A binder for this target must satisfy two demands at once. The surface it faces, part of a protein kinase domain-containing protein, is built largely from strands. Greasy and aromatic side chains lie beside acids and bases there, and exposed strand backbone offers hydrogen-bonding groups of its own. A good partner must cover the greasy parts, match the charges and use the backbone. The binder here is an antibody Fv, a heavy and a light variable domain. All structures and outcomes below are computed, so real experiments might show different effects on binding.

Target (possibly one domain of the protein): MINHGKVRSTEKPENILIDEKSVWVHTNIEPICETIDEHEFNGYEYDMIQYDKDEYIKYITENQNQQITDVQLALVEIYESMGV

Starting antibody, heavy then light: VH: EVQLVESGAEVKKPGASVKVSCKASGYISDYYGIHWVRQAPGQRLEWMGWIIHKYGPFKYSQKFQDRVTITRDTSASTAYMELSSLRSEDTAIYYCAREKSFDSDSDDGYDVITIAYWGQGTLVTVSS VL: QSALTQPASVSGSPGQSITISCTGTSSNVLEDGDVSWFQQHPGKAPKLMLYDDSKRPSGVSSRFSGSKSGNTASLTISGLQAEDEADYYCSSTNYDTIIVFGGGTKLTVL

The two are predicted to dock like this:
């Protein structure tokens, strides 16, 4: 995993970009407009993390398992509130 | 093998701009960053910035961010560095460079940014 | 402001081992970063010799080795040869993928 910090682009990035080697995760995407020496930059600034594909699969798998667990716990609470 | 070929030497006057090109051949991938690094005569290497795809993402060194524009035409396998408002201290050799490939038999799952393939350098001379 | 400090020059005789040091002014620059070493002969582009502190790319002689301890990285060249005479640069890549270079060391083989 490589944390690139803040980066810029001239077009809005996808939230997740998958290429041959990596999965690129883009967060906190904000439009920006800056003027420097009569030149105007219009684009986007965002946080970017680069994952290996195996690393990203592991991350997603763990996150999905946690979401499943949370749903299971919520279902138990619902059944308990309804009475037996 | 990755090979990077840069445009020819240039002579500029103070206040002008220069645009250096860097064409990649061999094993070429849009997925690896292209970096620009300069070296003034007898001085150290200075990192200027980096770009991956045609529209970005890109990042510039704070020293150069007000004057540098790095672009990439992935259909032509070419990157560009434009430096504006040139001064005599901008006289240097400008290198393009590409990151090391992860795919080799080394197989380390290596996950660091390393510059491995360098262009031949472009001499830019700024003189009045 | 990056500051990787290298000695201006080192020298050695053929067959000897020499070490070139690279010291950061803060842990953010070197201890926490990934260190690379480059060899540059006169009039030529730099060549990657070591990366990730101590790894050698394919085609680089095992005479070149690297280490890092605290805020100091070292390049060691064993069995020194005449063609090893060149300038050597360390670099460090930190969290933001900003690359910082040292001032360079001229190696003379006597």

Residues are numbered sequentially along each chain, not by an antibody scheme. In the starting model, heavy CDR-H2 did most of the work. W50 packed on target H4 and V7, P57 on V7 and M48, and F58 on R8, S9 and F41, while K59 hydrogen-bonded to the backbone of H4 and K6. CDR-H1 faced D19, E20 and K21. CDR-H3 reached M1 and I2, and light T97 touched H4.

### Trial 1: heavy Y32L, I52V, D111G and I113V

Carrying heavy Y32L, I52V, D111G and I113V, the binder was predicted to bind worse than the current lead, which stayed unchanged. The old side chains had packed on target K21, W24, M1 and I2 respectively, and D111 also hydrogen-bonded to M1's backbone. No trustworthy placement emerged for the mutant. All four replacements are smaller, so lost contact surface may have contributed.

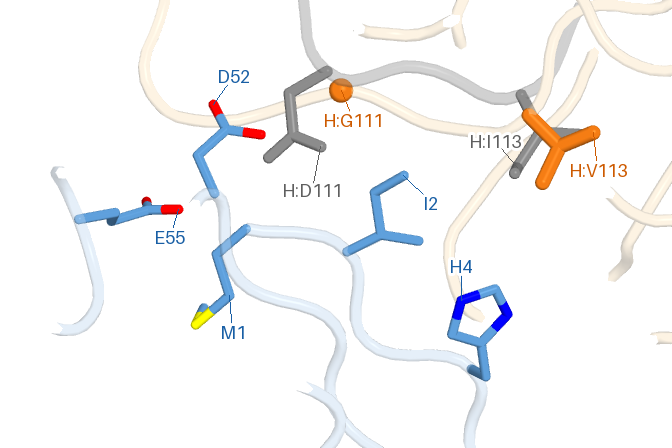
Heavy D111G and I113V, with the old side chains in gray, the new ones in orange and target M1, I2, H4, D52 and E55 in blue; the mutant is laid onto the earlier pose. Throughout, dashed lines are the polar contacts of just the one model drawn; the discussion ignores those that don't recur across predictions.

### Trial 2: heavy Y31K and F58Y, light Y95S and T97N

With heavy Y31K and F58Y and light Y95S and T97N, the binder was predicted to bind the target less avidly, and the lead was kept. Y31 had packed on target D19 and E20, F58 on R8, S9 and F41, and T97 on H4; Y95 only grazed N3. The model gave no dependable new contacts. Lysine near two acids looks favorable on charge alone, so the contacts leave the result unexplained.

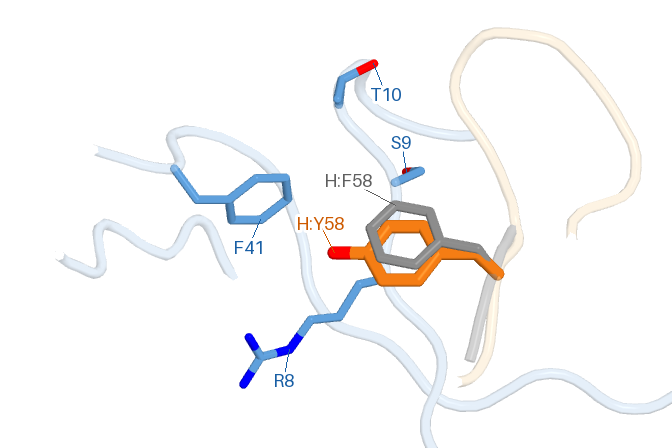
Heavy F58Y beside target R8, S9, T10 and F41.

### Trial 3: heavy W50H

Mutant heavy W50H was annotated, by prediction, as affinity-lowering, and it was not carried forward. W50, in CDR-H2, had packed on target H4 and V7; the histidine's position could not be modelled with confidence. Histidine is smaller and more polar than tryptophan, so it probably covers this patch less well.

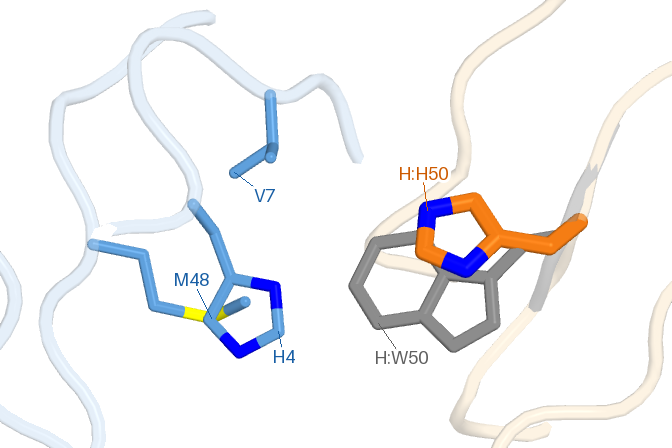
Heavy W50H beside target H4, V7 and M48.

### Trial 4: heavy Y55T, F58Y and V112L

The heavy Y55T, F58Y and V112L mutant was predicted to bind about as tightly as the current lead, which was retained. Y55 had formed backbone hydrogen bonds with target T10 and packed on E11; T55 made only slight contacts. Y58 kept its backbone bond with R8 and its packing on R8 and F41, perhaps because it is still aromatic. Residue 112 grazed I2 before and after. Elsewhere, Y31 gained L17 and I52 gained M48, while K59 lost its bond to K6 and D111 its bond to M1.

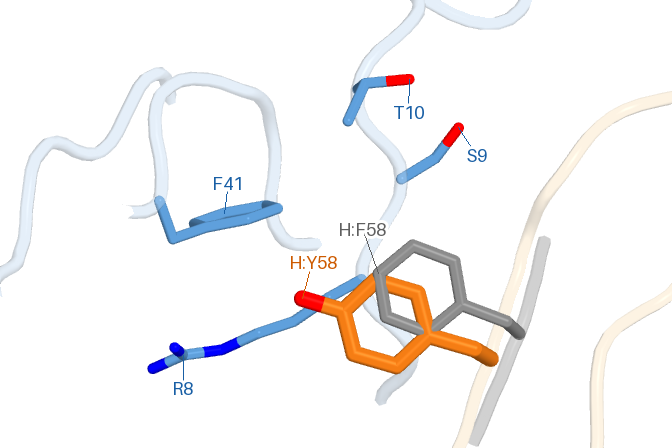
Heavy F58Y beside target R8, S9, T10 and F41.

### Trial 5: heavy Y31D, G109P and D111S

Carrying heavy Y31D, G109P and D111S, the binder was predicted to bind better than the current lead, and all three mutations were carried forward. D111 had bonded to the backbone of target M1 but sat near E55, a like charge. S111 packed on K21 and hydrogen-bonded with S22, Q50 and D52. Serine is polar but uncharged, which may suit this spot. D31 is harder to explain: it lay near the acids D19 and E20, though its backbone bonded to K21. Residue 109 had no steady contact either way, and the three effects cannot be separated.

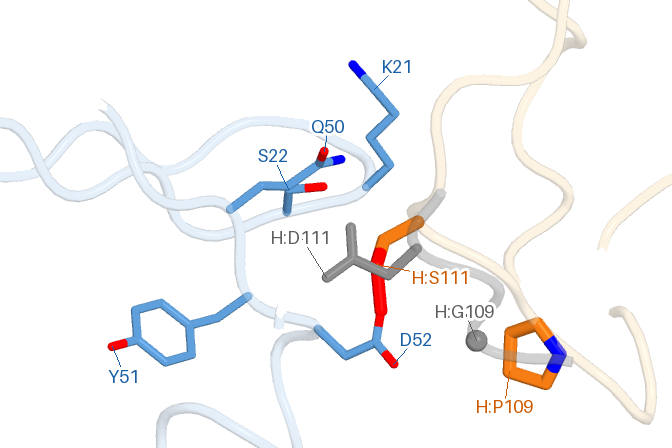
Heavy D111S and G109P beside target K21, S22, Q50, Y51 and D52, with the old binder laid onto the new pose.

### Trial 6: heavy Y32E, G56H, F58W and K59Y

With heavy Y32E, G56H, F58W and K59Y, the binder was predicted to bind the target far less avidly, and the lead stood. Y32 and G56 had made only light contacts, with target E20 and K21 and with R8 and S9. F58 packed on R8, S9 and F41, and K59 packed on V7 while bonding to the backbone of H4 and K6. The mutant's own contacts could not be read reliably. Losing lysine's charged, hydrogen-bonding side chain may be part of the cost.

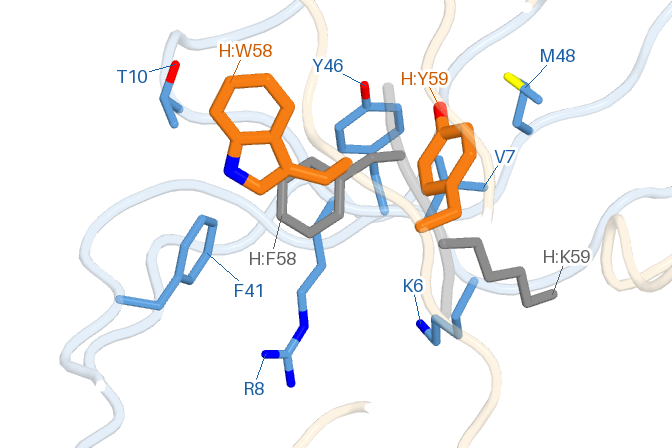
Heavy K59Y and F58W beside target K6, V7, R8, T10, F41, Y46 and M48, with the mutant laid onto the earlier pose.

### Trial 7: light Y95H

Mutant light Y95H was annotated, by prediction, as affinity-lowering, so Y95 stayed. In CDR-L3, the tyrosine had packed on target N3 and G5; the histidine made only faint contacts with N3, H4 and G5. Histidine's greater polarity may suit this spot less.

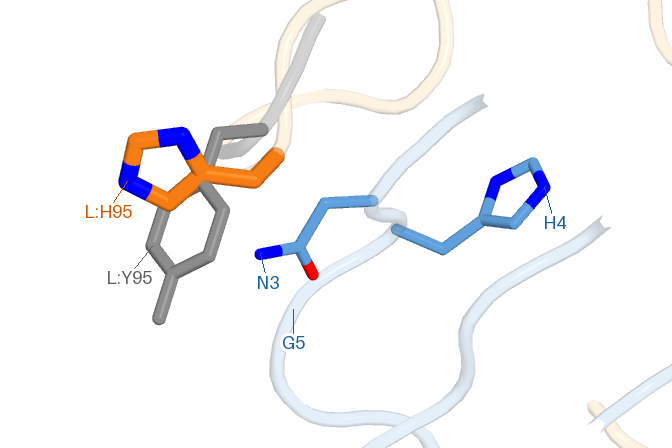
Light Y95H beside target N3, H4 and G5.

### Trial 8: heavy W50V, Y55K, F58Q and F102Y

The heavy W50V, Y55K, F58Q and F102Y mutant was predicted to bind less tightly than the current lead, which was kept. The modelled pose shifted. V50 lost the packing on target M48, K55 kept E11 but not the bonds with T10, and Q58 merely brushed R8 and S9. Y102 held K21 but not E20. H53 gained L17 and W24, evidently without compensating. Glutamine lacks phenylalanine's aromatic ring, a likely handicap beside F41.

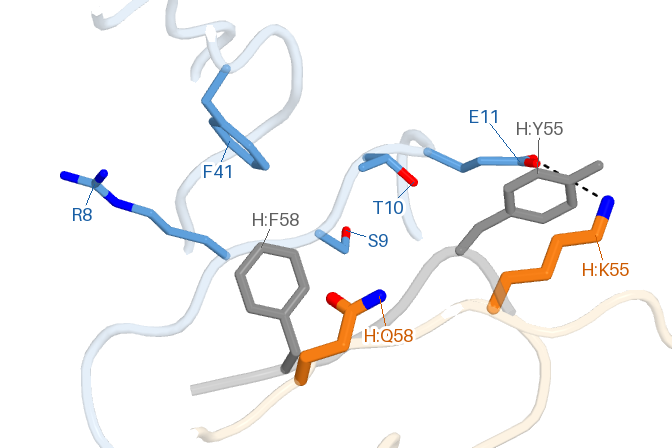
Heavy F58Q and Y55K beside target R8, S9, T10, E11 and F41.

### Trial 9: heavy G56P

Carrying heavy G56P, the binder was predicted to bind far worse than the current lead, and glycine was retained. G56 had only skimmed target R8 and S9, and the proline mutant yielded no reliable pose. Glycine has no side chain, so the added bulk may be poorly tolerated here.

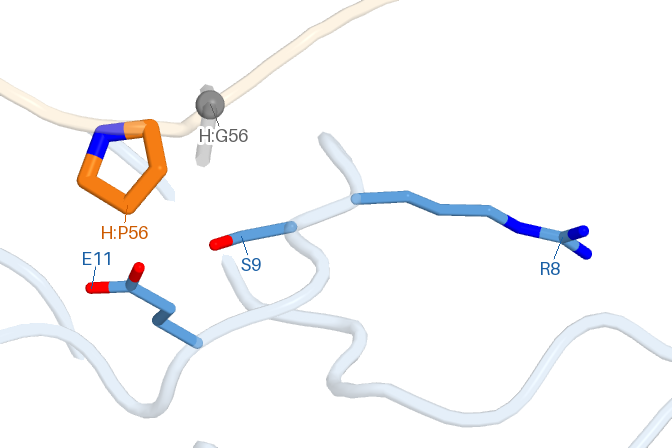
Heavy G56P beside target R8, S9 and E11.

### Trial 10: heavy I52P, Y110N and S111V

With heavy I52P, Y110N and S111V, the binder was predicted to bind the target less avidly, and none of the three was kept. The pose shifted. P52 still packed on target W24 and added M48, while N110 traded a slight touch on K21 for one on D52. V111 packed on I2, Q50 and D52 but lost the bonds to S22 and Q50. Y55 also lost its bonds with T10. Valine's nonpolar side chain cannot hydrogen-bond as serine's can, a plausible part of the loss.

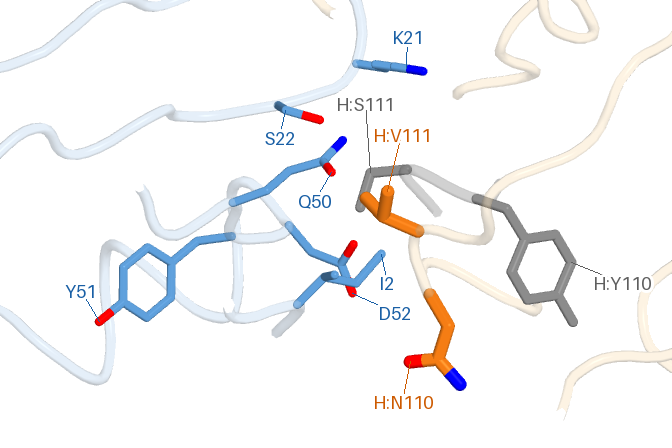
Heavy S111V and Y110N beside target I2, K21, S22, Q50, Y51 and D52.

### Trial 11: heavy P57I

Mutant heavy P57I was annotated, by prediction, as affinity-enhancing and became the new lead. Residue 57 packed on target V7 and M48 both before and after, and isoleucine's larger hydrophobic side chain may cover them better. Nearby, W50 gained H4, and Y55 exchanged its bonds with T10 for packing on L17 and a hydrogen bond to D19.

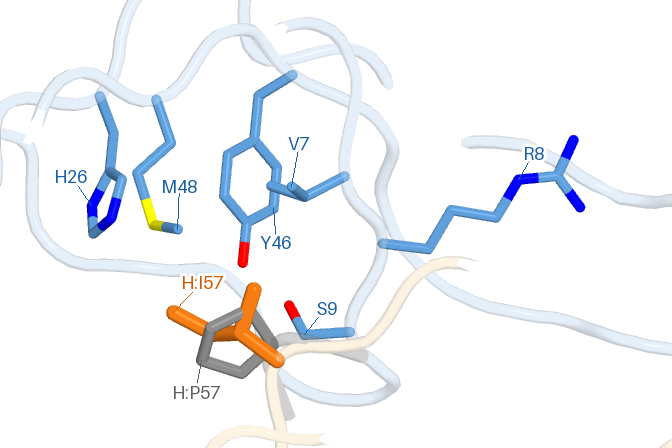
Heavy P57I beside target V7, R8, S9, H26, Y46 and M48.

### Trial 12: heavy I52Y and I57R, light Y95F and T97V

The heavy I52Y and I57R, light Y95F and T97V mutant was predicted to bind far less tightly than the current lead, which remained in place. R57 hydrogen-bonded to target H26 and Y46 and still packed on M48, but lost V7. Y52 kept W24 and lost M48. F95 lost a backbone bond with H4, while V97 still packed there. D31 even gained a salt bridge with K21. New polar contacts may not repay placing a charge on a greasy patch.

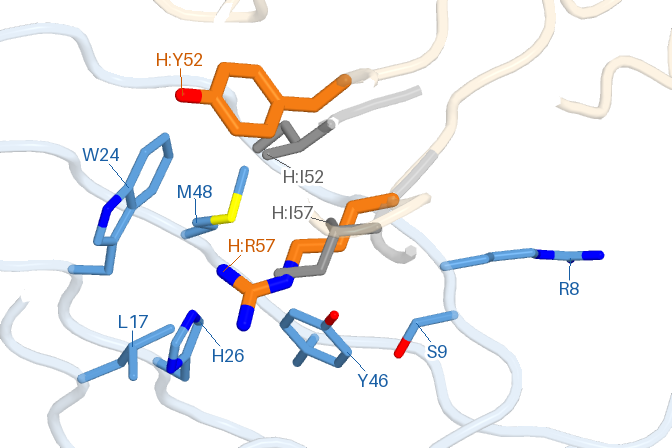
Heavy I57R and I52Y beside target R8, S9, L17, W24, H26, Y46 and M48.

### Trial 13: heavy I57L, F58P, P109A and Y110K

Carrying heavy I57L, F58P, P109A and Y110K, the binder was predicted to bind far worse than the current lead, and all four were dropped. I57 had packed on target V7 and M48, and F58 on R8, S9 and F41; residues 109 and 110 had no steady contacts. The mutant's pose was too uncertain to interpret. Losing the aromatic ring at 58 is one likely factor.

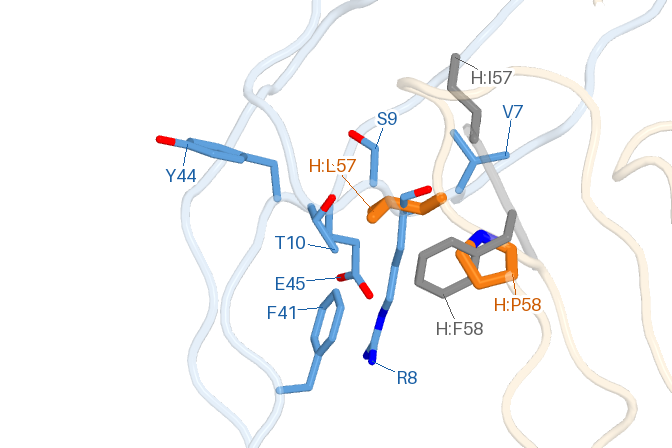
Heavy I57L and F58P beside target V7, R8, S9, T10, F41, Y44 and E45, with the mutant laid onto the earlier pose.

### Trial 14: heavy I34M, light Y95A and T97V

With heavy I34M and light Y95A and T97V, the binder was predicted to bind the target just as before, and the lead was not replaced. Residue 34 had no steady contact either way. A95 lost the backbone bond with target H4 but still grazed N3, H4 and G5; V97 lost its packing on H4, and light D96 its backbone bond with N3. The contacts do not show why these losses cost so little.

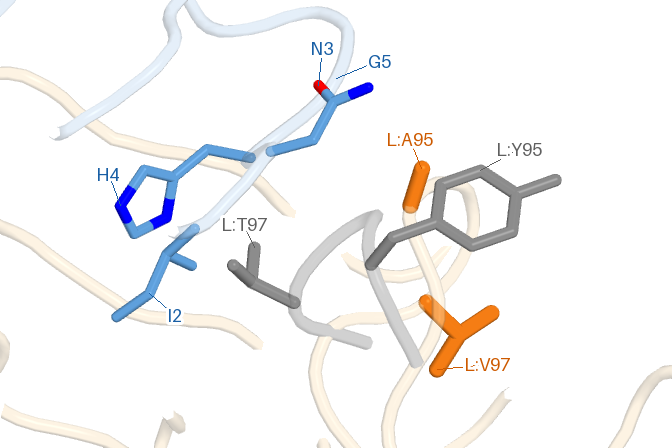
Light Y95A and T97V beside target I2, N3, H4 and G5.

### Trial 15: heavy D31K, D103W and I113M, light D96Y

Mutant heavy D31K, D103W and I113M, light D96Y was annotated, by prediction, as affinity-lowering, and the lead was unchanged. K31 formed a salt bridge with target E20, and W103 packed on K21. Against that, M113 lost I2, W50 lost M48, and Y96 swapped a backbone bond with N3 for packing on H4 and G5. The charge match at 31 evidently did not outweigh the rest.

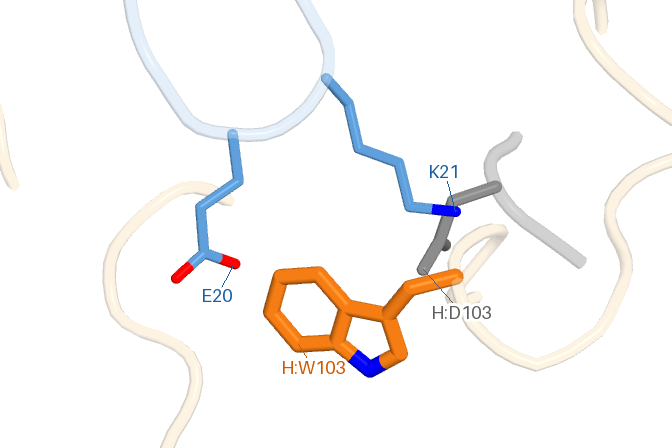
Heavy D103W beside target E20 and K21.

### Trial 16: heavy S29A, K54R, S104D and V112A

The heavy S29A, K54R, S104D and V112A mutant was predicted to bind more tightly than the current lead, and all four mutations were adopted. K54 had only skimmed target D19; R54 formed a salt bridge with E20, a natural pairing of opposite charges. Residues 29 and 104 had no steady contact, and 112 still grazed I2. Elsewhere, F102 gained I2, and Y110 gained a backbone bond with M1 and packing on Q50. No single mutation can claim the gain.

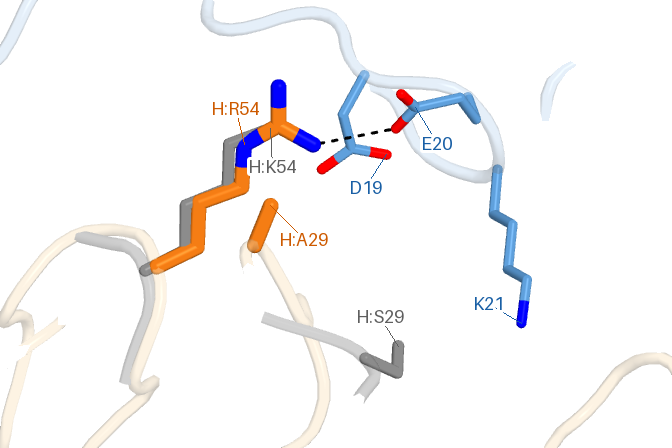
Heavy K54R and S29A beside target D19, E20 and K21.

### What this target wants from a binder

The trial 16 mutant was the best design overall, predicted to bind far better than the start. It carried heavy S29A, Y31D, K54R, P57I, S104D, G109P, D111S and V112A.

Final antibody, heavy then light: VH: EVQLVESGAEVKKPGASVKVSCKASGYIADDYGIHWVRQAPGQRLEWMGWIIHRYGIFKYSQKFQDRVTITRDTSASTAYMELSSLRSEDTAIYYCAREKSFDDDSDDPYSAITIAYWGQGTLVTVSS VL: QSALTQPASVSGSPGQSITISCTGTSSNVLEDGDVSWFQQHPGKAPKLMLYDDSKRPSGVSSRFSGSKSGNTASLTISGLQAEDEADYYCSSTNYDTIIVFGGGTKLTVL

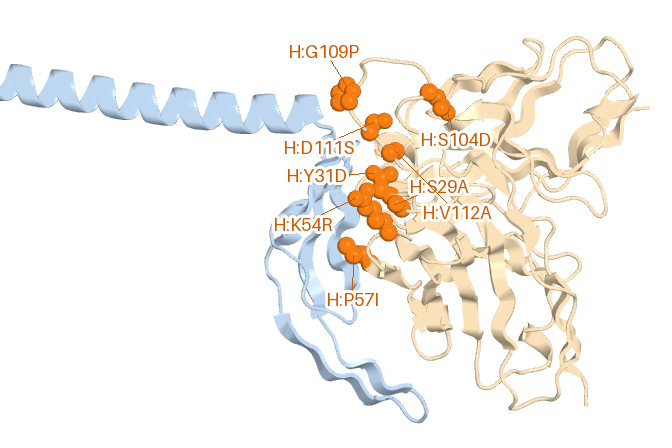
The whole final complex, with the target in pale blue, the binder in pale orange and the side chains that differ from the start as orange spheres.

The predictions favor a heavy-chain interface centered on CDR-H2. Position 57 wants a hydrophobic side chain over target V7 and M48: isoleucine helped on its own, while arginine and leucine appeared only in mutants that fared far worse. Position 50 favors tryptophan, since histidine alone was worse. Position 56 favors glycine, since proline alone was far worse. Position 58 seems to need an aromatic ring near R8 and F41. Tyrosine's record was mixed, and tryptophan, glutamine and proline all came in losing combinations.

K59 is worth keeping for its bonds to the backbone of H4 and K6, and arginine at 54 for its salt bridge with E20, though neither was tested alone. In CDR-H3, the final model relies on Y110, which spans M1, I2, Q50, Y51 and D52, with F102 and I113 on I2. Serine at 111 came with a gain, whereas glycine and valine came with losses; yet its contacts no longer feature in the final interface. Aspartate at 31 also came with a gain despite its acidic neighbors, and lysine there twice came with losses, so charge matching alone is a poor guide.

The light chain contributes less. T97 touches H4, and Y95 is best not changed to histidine, though alanine there passed without loss in company. Above all, the predictions advise against bulk at 56, charge at 57 and the loss of the aromatic residues at 50 and 58.